The starting design was a 68-residue minibinder against LptC, the periplasmic protein of the lipopolysaccharide export transporter, from Cytophagales.

Target sequence: MPFVLLVCCVAYIGCREDVDKSQLAFYEGPTRVGFDIVLHHSDSAIVRTKLTAEKQLEFRNGNNEFPDGIVIHFFDKDGVLSTTIRADRGFYEKRTNLYRGEGDVRVHNILKDQKLNSEELFWDPSKKKIYTEKFVTVEEPDRIIRGTGMEADEGFNDYTFTKVTGIIDNAL

Starting design: QYFELEGRFQVIVDGKPRPIRPLPARLHAPRPTDDLMEMSSIIFERFAAILDARGLEDAGFIDLTLDQ

Predicted complex (target, then binder):
């Protein structure tokens, strides 16, 4: 029976391998994990942006992931909630300062009661724009607009479809 | 401008997680910035450094200022 044990020990030692040091050098997972995150950005004593997420993964390159959902609230200059964005998953790319929401993306302009649905949405805080290249539905009190591609301001006050594919008017 | 971060955090070093810590902090940024993730990263790094330097389990609320 010692031959079987010896072979197993050699196999386990061999499976560990003297890995090339260049391959051992890098842990590629997150360097920080946040739980139940709430981030406020305030200007002139008024909260302007609120970001919440149940989980935040920060990576060495400054990229962030929000695998358990992301919510962003935008407030106007009077501190009134104006727009909400939520997605099943969130991503932040440090190199471009660009956010991406993925899975059941919903944008709600509260004052106009406009609701956007898509599977993907980008937010560029430097340009103060939200956009998608994917199929998107905008529901307004009196109509539903469908299309592919859309760009809007952060408050969703003005928006433009790239290609409208359907409009359903409420005649009533 | 102020950035306020609440939550719980753990640092991961070479794939090994450190203990989870509460992290209520605020950062004053006198110059305008839109980089929420950079500011939150600065808050976390400075908060963790304070805890390490002081040997504190919980530093409570910490008010930070970005040099400019």
């Amino acid at each position: 029976m010692p031959f079987v044990l010896l072979v197993c020990c050699v196999a386990y030692i061999g499976c560990r391998e003297d890995v090339d040091k260049s391959q051992l050098a890098f842990y590629e997972g997150p360097t920080r994990v946040g739980f139940d995150i709430v981030l406020h950005h305030s200007d002139s004593a008024i909260v302007r942006t609120k970001l919440t997420a149940e989980k935040q993964l920060e990576f060495r390159n400054g990229n962030n992931e929000f695998p358990d959902g992301i919510v962003i609230h935008f407030f106007d200059k009077d501190g009134v909630l104006s727009t909400t964005i939520r997605a099943d998953r969130g991503f932040y790319e440090k190199r471009t300062n660009l956010y991406r929401g993925e899975g059941d993306v919903r944008v709600h302009n509260i004052l106009k009661d406009q609701k956007l649905n898509s599977e993907e949405l980008f937010w560029d805080p430097s340009k103060k724009k939200i956009y998608t290249e994917k199929f998107v539905t905008v529901e307004e009190p009196d109509r539903i607009i469908r299309g592919t591609g859309m760009e809007a301001d952060e408050g969703f006050n003005d928006y433009t479809f790239t290609k409208v594919t359907g409009i359903i008017d409420n005649a009533l | 401008q102020y950035f306020e971060l609440e939550g719980r955090f753990q640092v991961i070093v070479d794939g090994k997680p450190r203990p989870i810590r509460p992290l209520p902090a605020r950062l004053h940024a006198p110059r305008p910035t839109d980089d929420l993730m950079e500011m939150s990263s600065i808050i976390f790094e400075r908060f963790a450094a304070i805890l390490d330097a002081r040997g504190l389990e919980d530093a409570g609320f910490i008010d930070l200022t970005l040099d400019q």

The binder's first strand paired backbone to backbone with the target stretch from Thr31 to Ser42. Its first helix lay alongside, setting the binder's Leu36 and Met37 against largely hydrophobic and aromatic target side chains. Every structure and every change in binding here was computed by a predictive model, not measured. Each candidate was compared with the parent sequence, the best design up to that point, and swapped residues are always the binder's.

## Candidate 1

We begin on the strand, with asparagine in place of Phe3, leucine in place of Arg8, threonine in place of Phe9 and isoleucine in place of Gln10. The old side chains had met the target's His41, Phe35, Gly34 and Ile37, and Arg8 had formed a salt bridge to its Asp36.

Introduced together, these swaps severely compromised predicted affinity. No reliable binding arrangement emerged. Losing aromatic packing and a charge pair at once may have been too much.

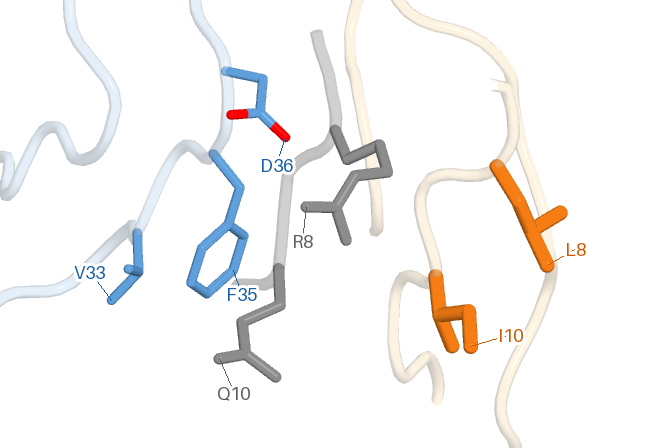
Leucine in place of Arg8 and isoleucine in place of Gln10, overlaid on the parent's pose near the target's Val33, Phe35 and Asp36, with old side chains gray, new ones orange and target residues blue. Dashes in these pictures mark polar contacts in a single prediction; a bond that most other predictions lack is treated as absent in the text.

## Candidate 2

Next came leucine in place of Ile12, proline in place of Asp14 and lysine in place of Leu36. On the target, Ile12 had nestled against Tyr27, Pro30, Thr31 and Val33, Asp14 had grazed Tyr27, and Leu36 had met Leu39, His41 and Trp123.

Computed affinity turned out far lower, and the binder could not be placed with confidence. A charge in Leu36's greasy surroundings was one plausible cause.

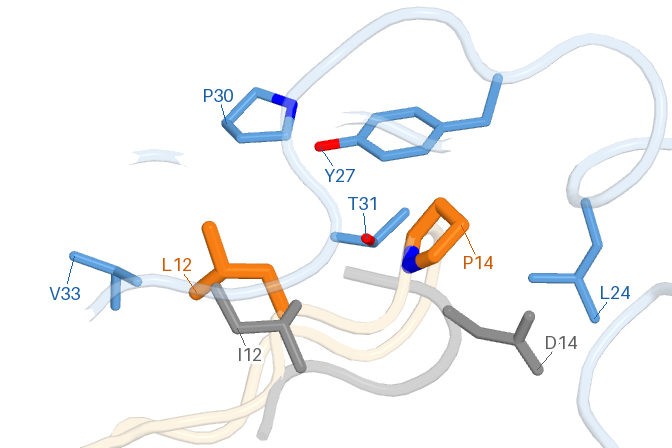
Leucine in place of Ile12 and proline in place of Asp14, near the target's Tyr27, Pro30, Thr31 and Val33.

## Candidate 3

Here the helix took methionine in place of Phe44, whose ring had rested on the target's Arg32.

Carrying this swap, the binder was probably stronger, by prediction, and it became the parent sequence. Met44 still lay against Arg32. A flexible nonpolar chain may have fitted along the arginine more easily than a rigid ring.

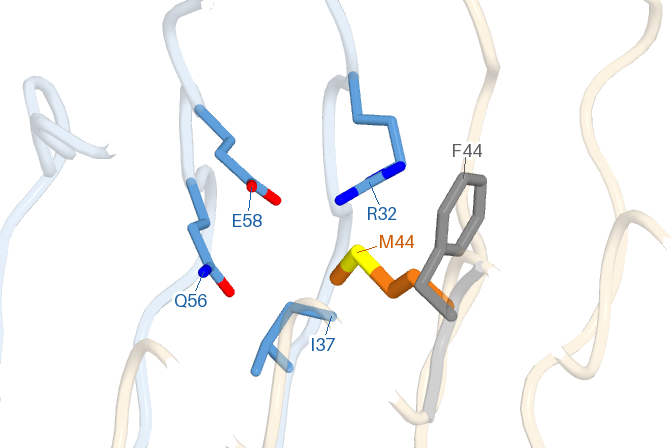
Methionine in place of Phe44, beside the target's Arg32, Ile37, Gln56 and Glu58.

## Candidate 4

This candidate had methionine in place of Phe9, alanine in place of Ser40 and tyrosine in place of Phe47. In the current parent, Phe9 had only skimmed the target's Arg32 to Gly34, Ser40 had brushed its Leu39 and Gln56, and Phe47 had made no lasting contact.

Predicted binding improved, tentatively, and all three swaps were carried forward. Ala40 now sat against the target's Leu39, and the binder's Met37 gained a backbone hydrogen bond to the target's Tyr99. A methyl group may have suited that leucine better than a hydroxyl, though no swap was tested alone.

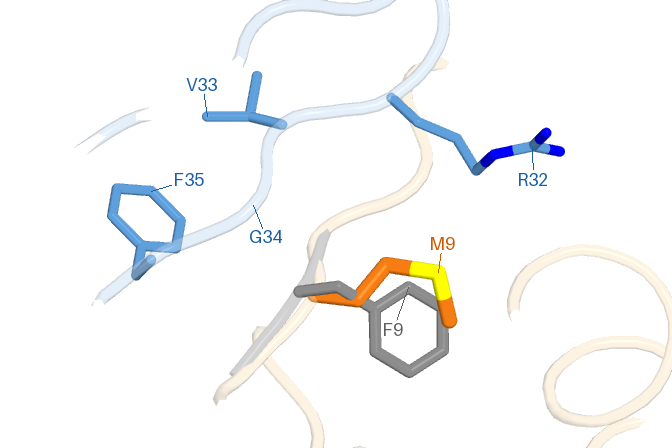
Methionine in place of Phe9, alongside the target's Arg32, Val33, Gly34 and Phe35.

## Candidate 5

Now consider serine in place of Thr33, asparagine in place of Leu36, threonine in place of Met37 and histidine in place of Met44. On the target, Thr33 had grazed His41, Leu36 had leaned on His41 and Trp123, Met37 had reached Gln56, Phe66, Tyr92 and Tyr99, and Met44 had covered Arg32.

If tested, this candidate would be expected to fall far behind the parent. It found no convincing pose, presumably because the helix had lost so much of its hydrophobic face.

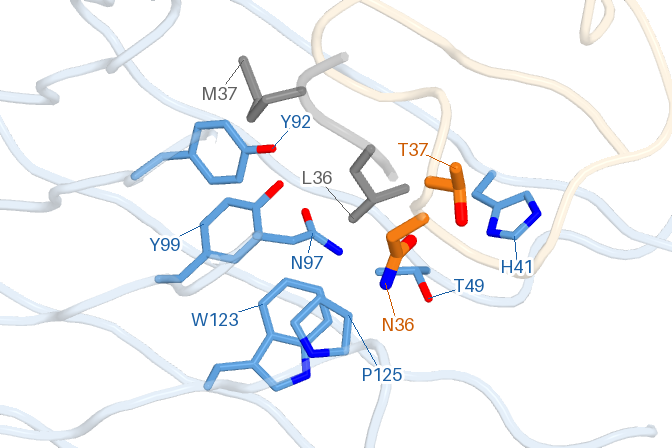
Threonine in place of Met37 and asparagine in place of Leu36, overlaid on the parent's pose near the target's His41, Tyr92, Tyr99 and Trp123.

## Candidate 6

The swaps were lysine in place of Tyr2, methionine in place of Glu4, glutamine in place of Thr33 and asparagine in place of Leu36. Tyr2 and Glu4 had paired with the target's backbone at Ser42 and His40, while Thr33 and Leu36 had sat near its His41.

With these swapped in, the binder ended up much weaker in the model. The backbone pairing survived, and Asn36 hydrogen-bonded to the target's His41 but no longer packed against Trp123. That bond was probably a poor exchange for hydrophobic contact.

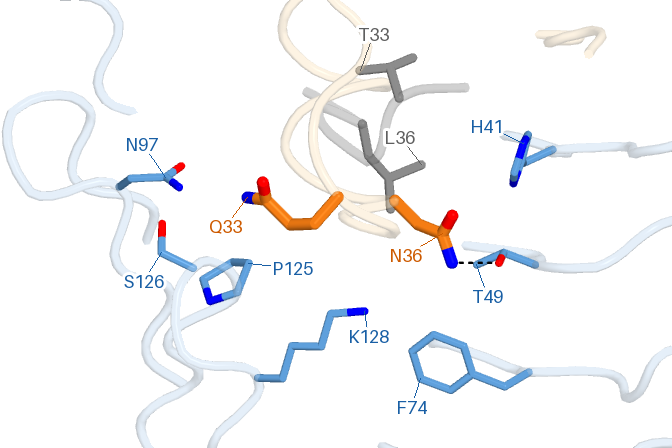
Asparagine in place of Leu36 and glutamine in place of Thr33, near the target's His41, Thr49 and Lys128.

## Candidate 7

This one had methionine in place of Arg8, tyrosine in place of Gly15 and tryptophan in place of Glu45. Arg8 had engaged the target's Phe35 and Asp36, while Gly15 and Glu45 had lightly touched its Tyr27 and Arg32, respectively.

Introduced into the binder, the set badly compromised predicted affinity and left the pose uncertain. Methionine cannot form a salt bridge, though the bulky new rings may also have interfered.

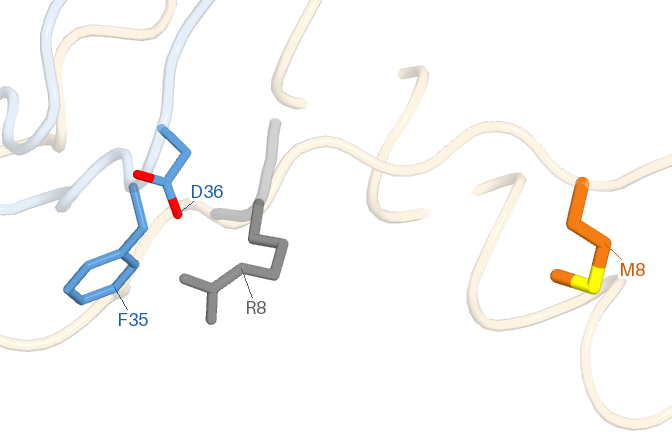
Methionine in place of Arg8, overlaid on the parent's pose beside the target's Phe35 and Asp36.

## Candidate 8

Back on the helix, glutamine stood in place of Met44, which had lain along the target's Arg32.

Modelled affinity turned out lower. Gln44 kept that contact and even added a hydrogen bond to the target's Gln56. Since the two side chains are similar in length, the site likely preferred methionine's nonpolar character.

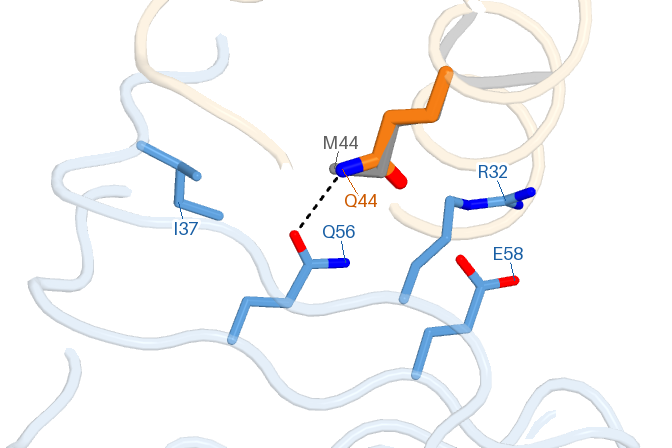
Glutamine in place of Met44, beside the target's Arg32, Gln56 and Glu58.

## Candidate 9

On the strand, tyrosine stood in place of Glu6, whose backbone had paired with the target's Val38.

Carrying it, the binder was predicted to be about the same, so the parent stayed. Tyr6 kept the pairing, suggesting that the main chain did the work here.

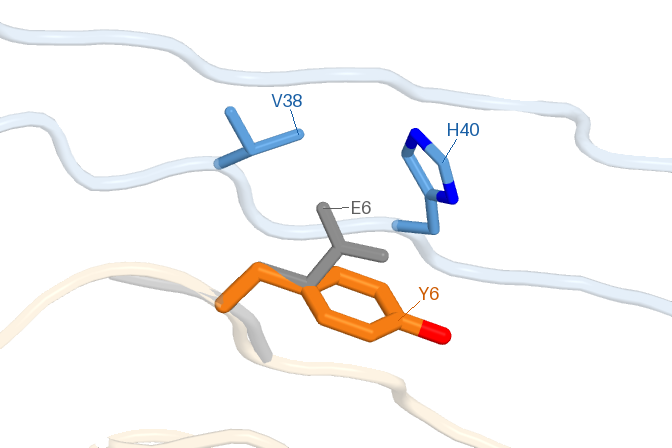
Tyrosine in place of Glu6, near the target's Val38 and His40.

## Candidate 10

Then came glutamate in place of Gln1, glutamine in place of Glu6 and tyrosine in place of Glu45. On the target, Gln1 had packed against and hydrogen-bonded to His41, Glu6 had paired with Val38, and Glu45 had skimmed Arg32.

Computed binding was unchanged, tentatively, and the swaps were not kept. The hydrogen bonds persisted and Tyr45 stayed peripheral, so these positions seemed to allow some variety.

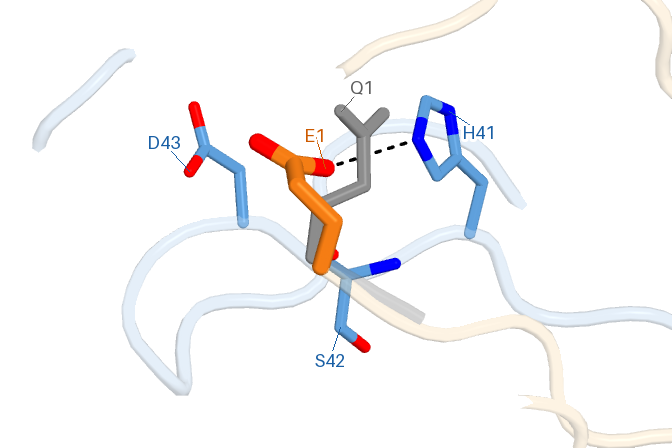
Glutamate in place of Gln1, near the target's His41, Ser42 and Asp43.

## Candidate 11

Here we had aspartate in place of Gln10, isoleucine in place of Val11 and isoleucine in place of Met44. Gln10 had paired with the target's Val33, and the other two had flanked its Arg32.

If tested, this should come out behind the parent, according to the prediction. Ile44 held on to Arg32, but Ile11 only grazed it, and the binder's Met37 lost its bond to the target's Tyr99. Aspartate's poor fit in strands or isoleucine's branched shape could have contributed.

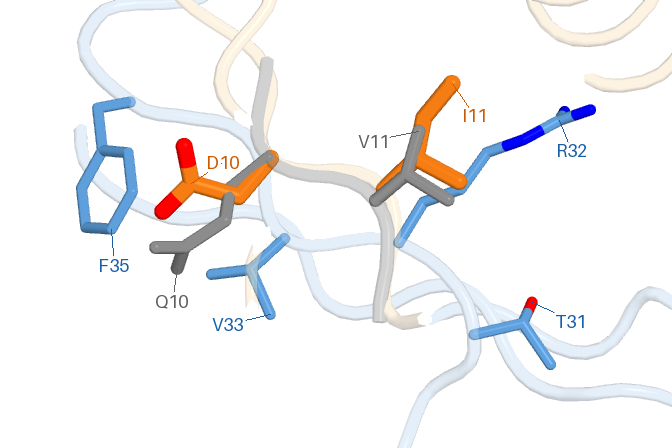
Aspartate in place of Gln10 and isoleucine in place of Val11, along the target's Thr31, Arg32, Val33 and Phe35.

## Candidate 12

This candidate combined arginine in place of Glu6, proline in place of Val11, valine in place of Ile20 and alanine in place of Leu36. On the target, these had contacted Val38, Arg32, Phe35, and His41 with Trp123, in that order.

With these swapped in, the binder ended up far weaker by prediction, and it shifted on the target. Ala36 no longer reached Trp123, Val20 left Phe35, and Pro11 hardly met Arg32. Shorter side chains and a proline in the strand probably loosened the fit together.

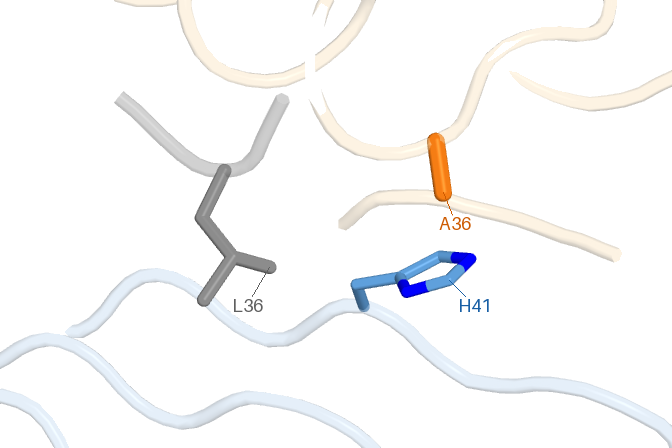
Alanine in place of Leu36 beside the target's His41, with the old binder overlaid on the new pose.

## Candidate 13

Next were alanine in place of Phe3, alanine in place of Glu4, glutamine in place of Arg8 and lysine in place of Met37. The first three had held the target's His41, His40, Phe35 and Asp36, while Met37 had sat among its aromatic rings.

Introduced together, they sharply compromised computed affinity, and no dependable pose remained. Burying lysine among those rings would likely be costly, quite apart from the losses along the strand.

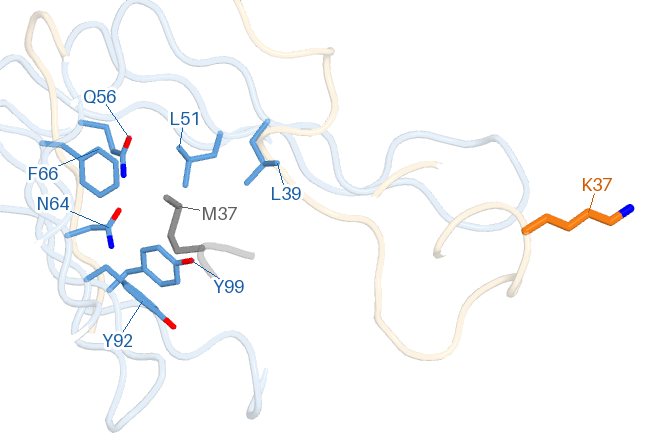
Lysine in place of Met37, overlaid on the parent's pose among the target's Leu51, Phe66, Tyr92 and Tyr99.

## Candidate 14

This time it was isoleucine in place of Phe3, methionine in place of Arg8 and arginine in place of Leu36. Phe3 and Leu36 had both leaned on the target's His41, and Arg8 had bridged to its Asp36.

Predicted affinity turned out far lower, with no trustworthy placement. The lost ring, the lost salt bridge and the new charge on the helix were all suspects.

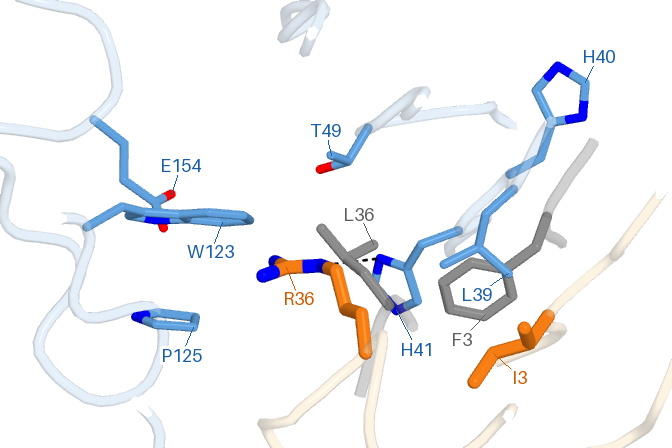
Arginine in place of Leu36 and isoleucine in place of Phe3, near the target's Leu39, His41 and Trp123.

## Candidate 15

Now take proline in place of Val13, valine in place of Ala29, asparagine in place of Asp35 and asparagine in place of Gln68. Only Asp35 had steadily touched the target, hydrogen-bonding to its Asn97.

Carrying these swaps, the binder was probably stronger in the model, and it became the new parent. Asn35 merely brushed Asn97, but the binder's Phe3, Leu36 and Met37 gained contact with the target's Leu39, Thr49 and Leu51, respectively, while some other packing was lost. The binder may have settled differently, though no single swap could be credited.

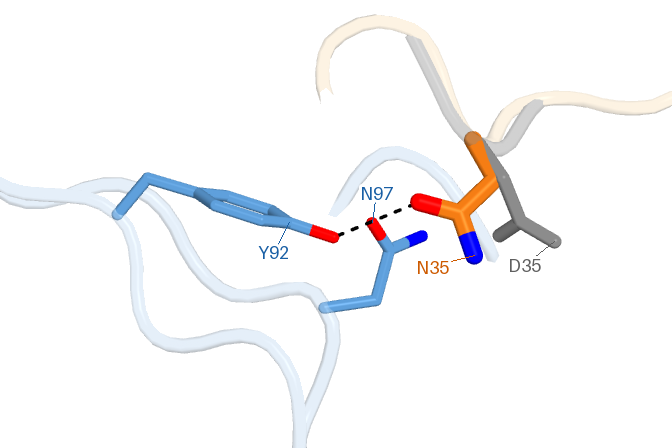
Asparagine in place of Asp35, near the target's Tyr92 and Asn97.

## Candidate 16

The swaps were glycine in place of Arg18, lysine in place of Glu45 and glutamate in place of Asp63. Glu45 had grazed the target's Arg32, and the others had made no regular contact.

Predicted binding was unchanged, tentatively, and the parent was retained. Lys45 also just grazed Arg32, apparently too loosely for the charge reversal to matter.

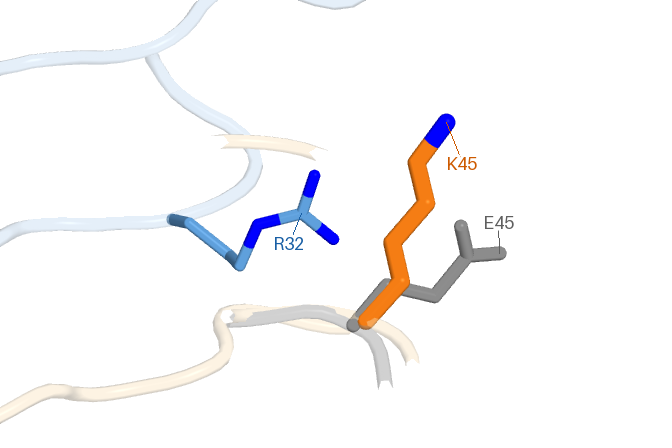
Lysine in place of Glu45, near the target's Arg32.

## Candidate 17

On the second strand, lysine stood in place of Pro24, which had made no sustained contact with the target.

If tested, this would be expected to come out ahead, so it became the parent. Lys24 stayed clear of the target too, although the binder's Glu6 now packed against the target's Val38. The contacts did little to explain the gain, but removing a proline may have steadied the binder's own sheet.

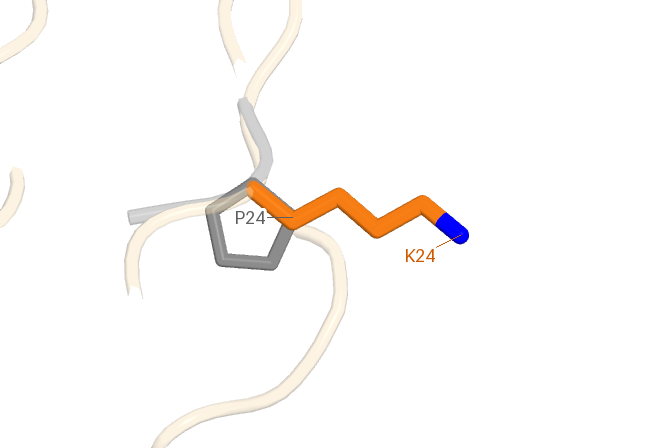
Lysine in place of Pro24, with no target residue close enough to be drawn.

## Candidate 18

This candidate had proline in place of Phe3, leucine in place of Ile12, leucine in place of Asp34 and glutamate in place of Met44. On the target, Phe3 had met His41, Ile12 had met Thr31, Asp34 had hydrogen-bonded to Asn97 and Ser126, and Met44 had covered Arg32.

With these swapped in, the binder ended up much weaker, as computed. Leu12 kept its hold, but Pro3 scarcely reached His41 and Leu34 lost contact. Glu44 still lay on Arg32 and bonded to Gln56, yet it came close to the target's Glu58, where repulsion probably added to the damage.

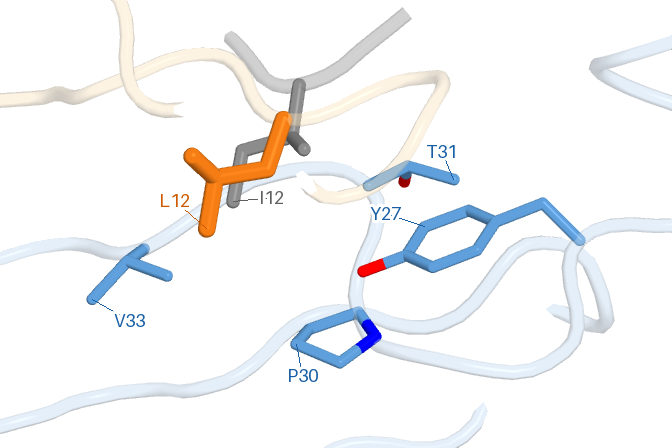
Leucine in place of Ile12, near the target's Tyr27, Pro30, Thr31 and Val33.

## Candidate 19

Here the strand took glutamate in place of Tyr2, isoleucine in place of Glu4 and leucine in place of Val11. The first two had paired with the target's backbone at Ser42 and His40, and Val11 had rested on its Arg32.

Introduced into the binder, these swaps conserved predicted affinity and were not adopted. All those contacts remained, probably because backbone pairing asks little of the side chain and leucine could stand in for valine.

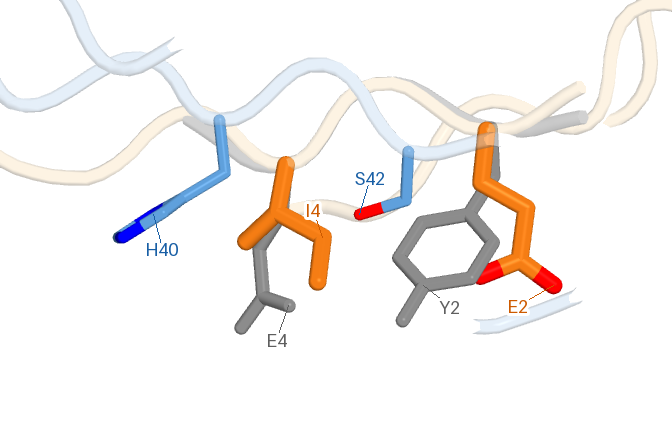
Glutamate in place of Tyr2 and isoleucine in place of Glu4, beside the target's His40 and Ser42.

## The resulting design

Candidate 17 was the best overall, with a confidently modelled interface and predicted binding far better than at the start. It carried Met9, Pro13, Lys24, Val29, Asn35, Ala40, Met44, Tyr47 and Asn68.

Final sequence: QYFELEGRMQVIPDGKPRPIRPLKARLHVPRPTDNLMEMASIIMERYAAILDARGLEDAGFIDLTLDN

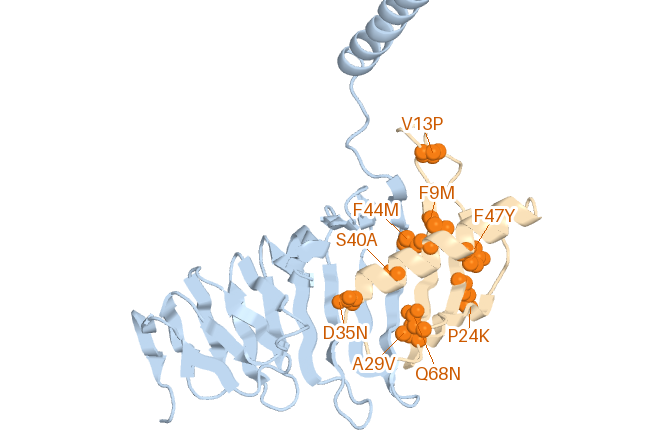
The whole final complex, with the target pale blue, the binder pale orange and the side chains that differ from the start as orange spheres.

So what does this target want? The predictions favored a strand paired along the target from Thr31 to Ser42. Binder positions 2, 4 and 6 worked mainly through the backbone and accepted quite different side chains. The favored designs kept the binder's Phe3 against the target's His41, and its Arg8 on the target's Phe35 and Asp36.

On the binder's helix, the predictions favored nonpolar side chains: Leu36 against the target's Leu39 and Thr49, Met37 among its Phe66, Tyr92 and Tyr99, and a small Ala40 against its Leu39. At binder position 44, single swaps put methionine ahead of both phenylalanine and glutamine. Polar contacts bordered this face, from the binder's Asp34 to the target's Asn97 and Ser126, and from the binder's Ser41 to the target's Arg32 and Glu58.

Every candidate that replaced the binder's Phe3, Arg8, Leu36 or Met37 was predicted to be far weaker, though always with other swaps present. The predictions argued against polar or charged residues on the helix's hydrophobic face, against an acid near the target's Glu58, and against prolines in the pairing strand. Above all, they did not favor giving up nonpolar packing for an extra hydrogen bond.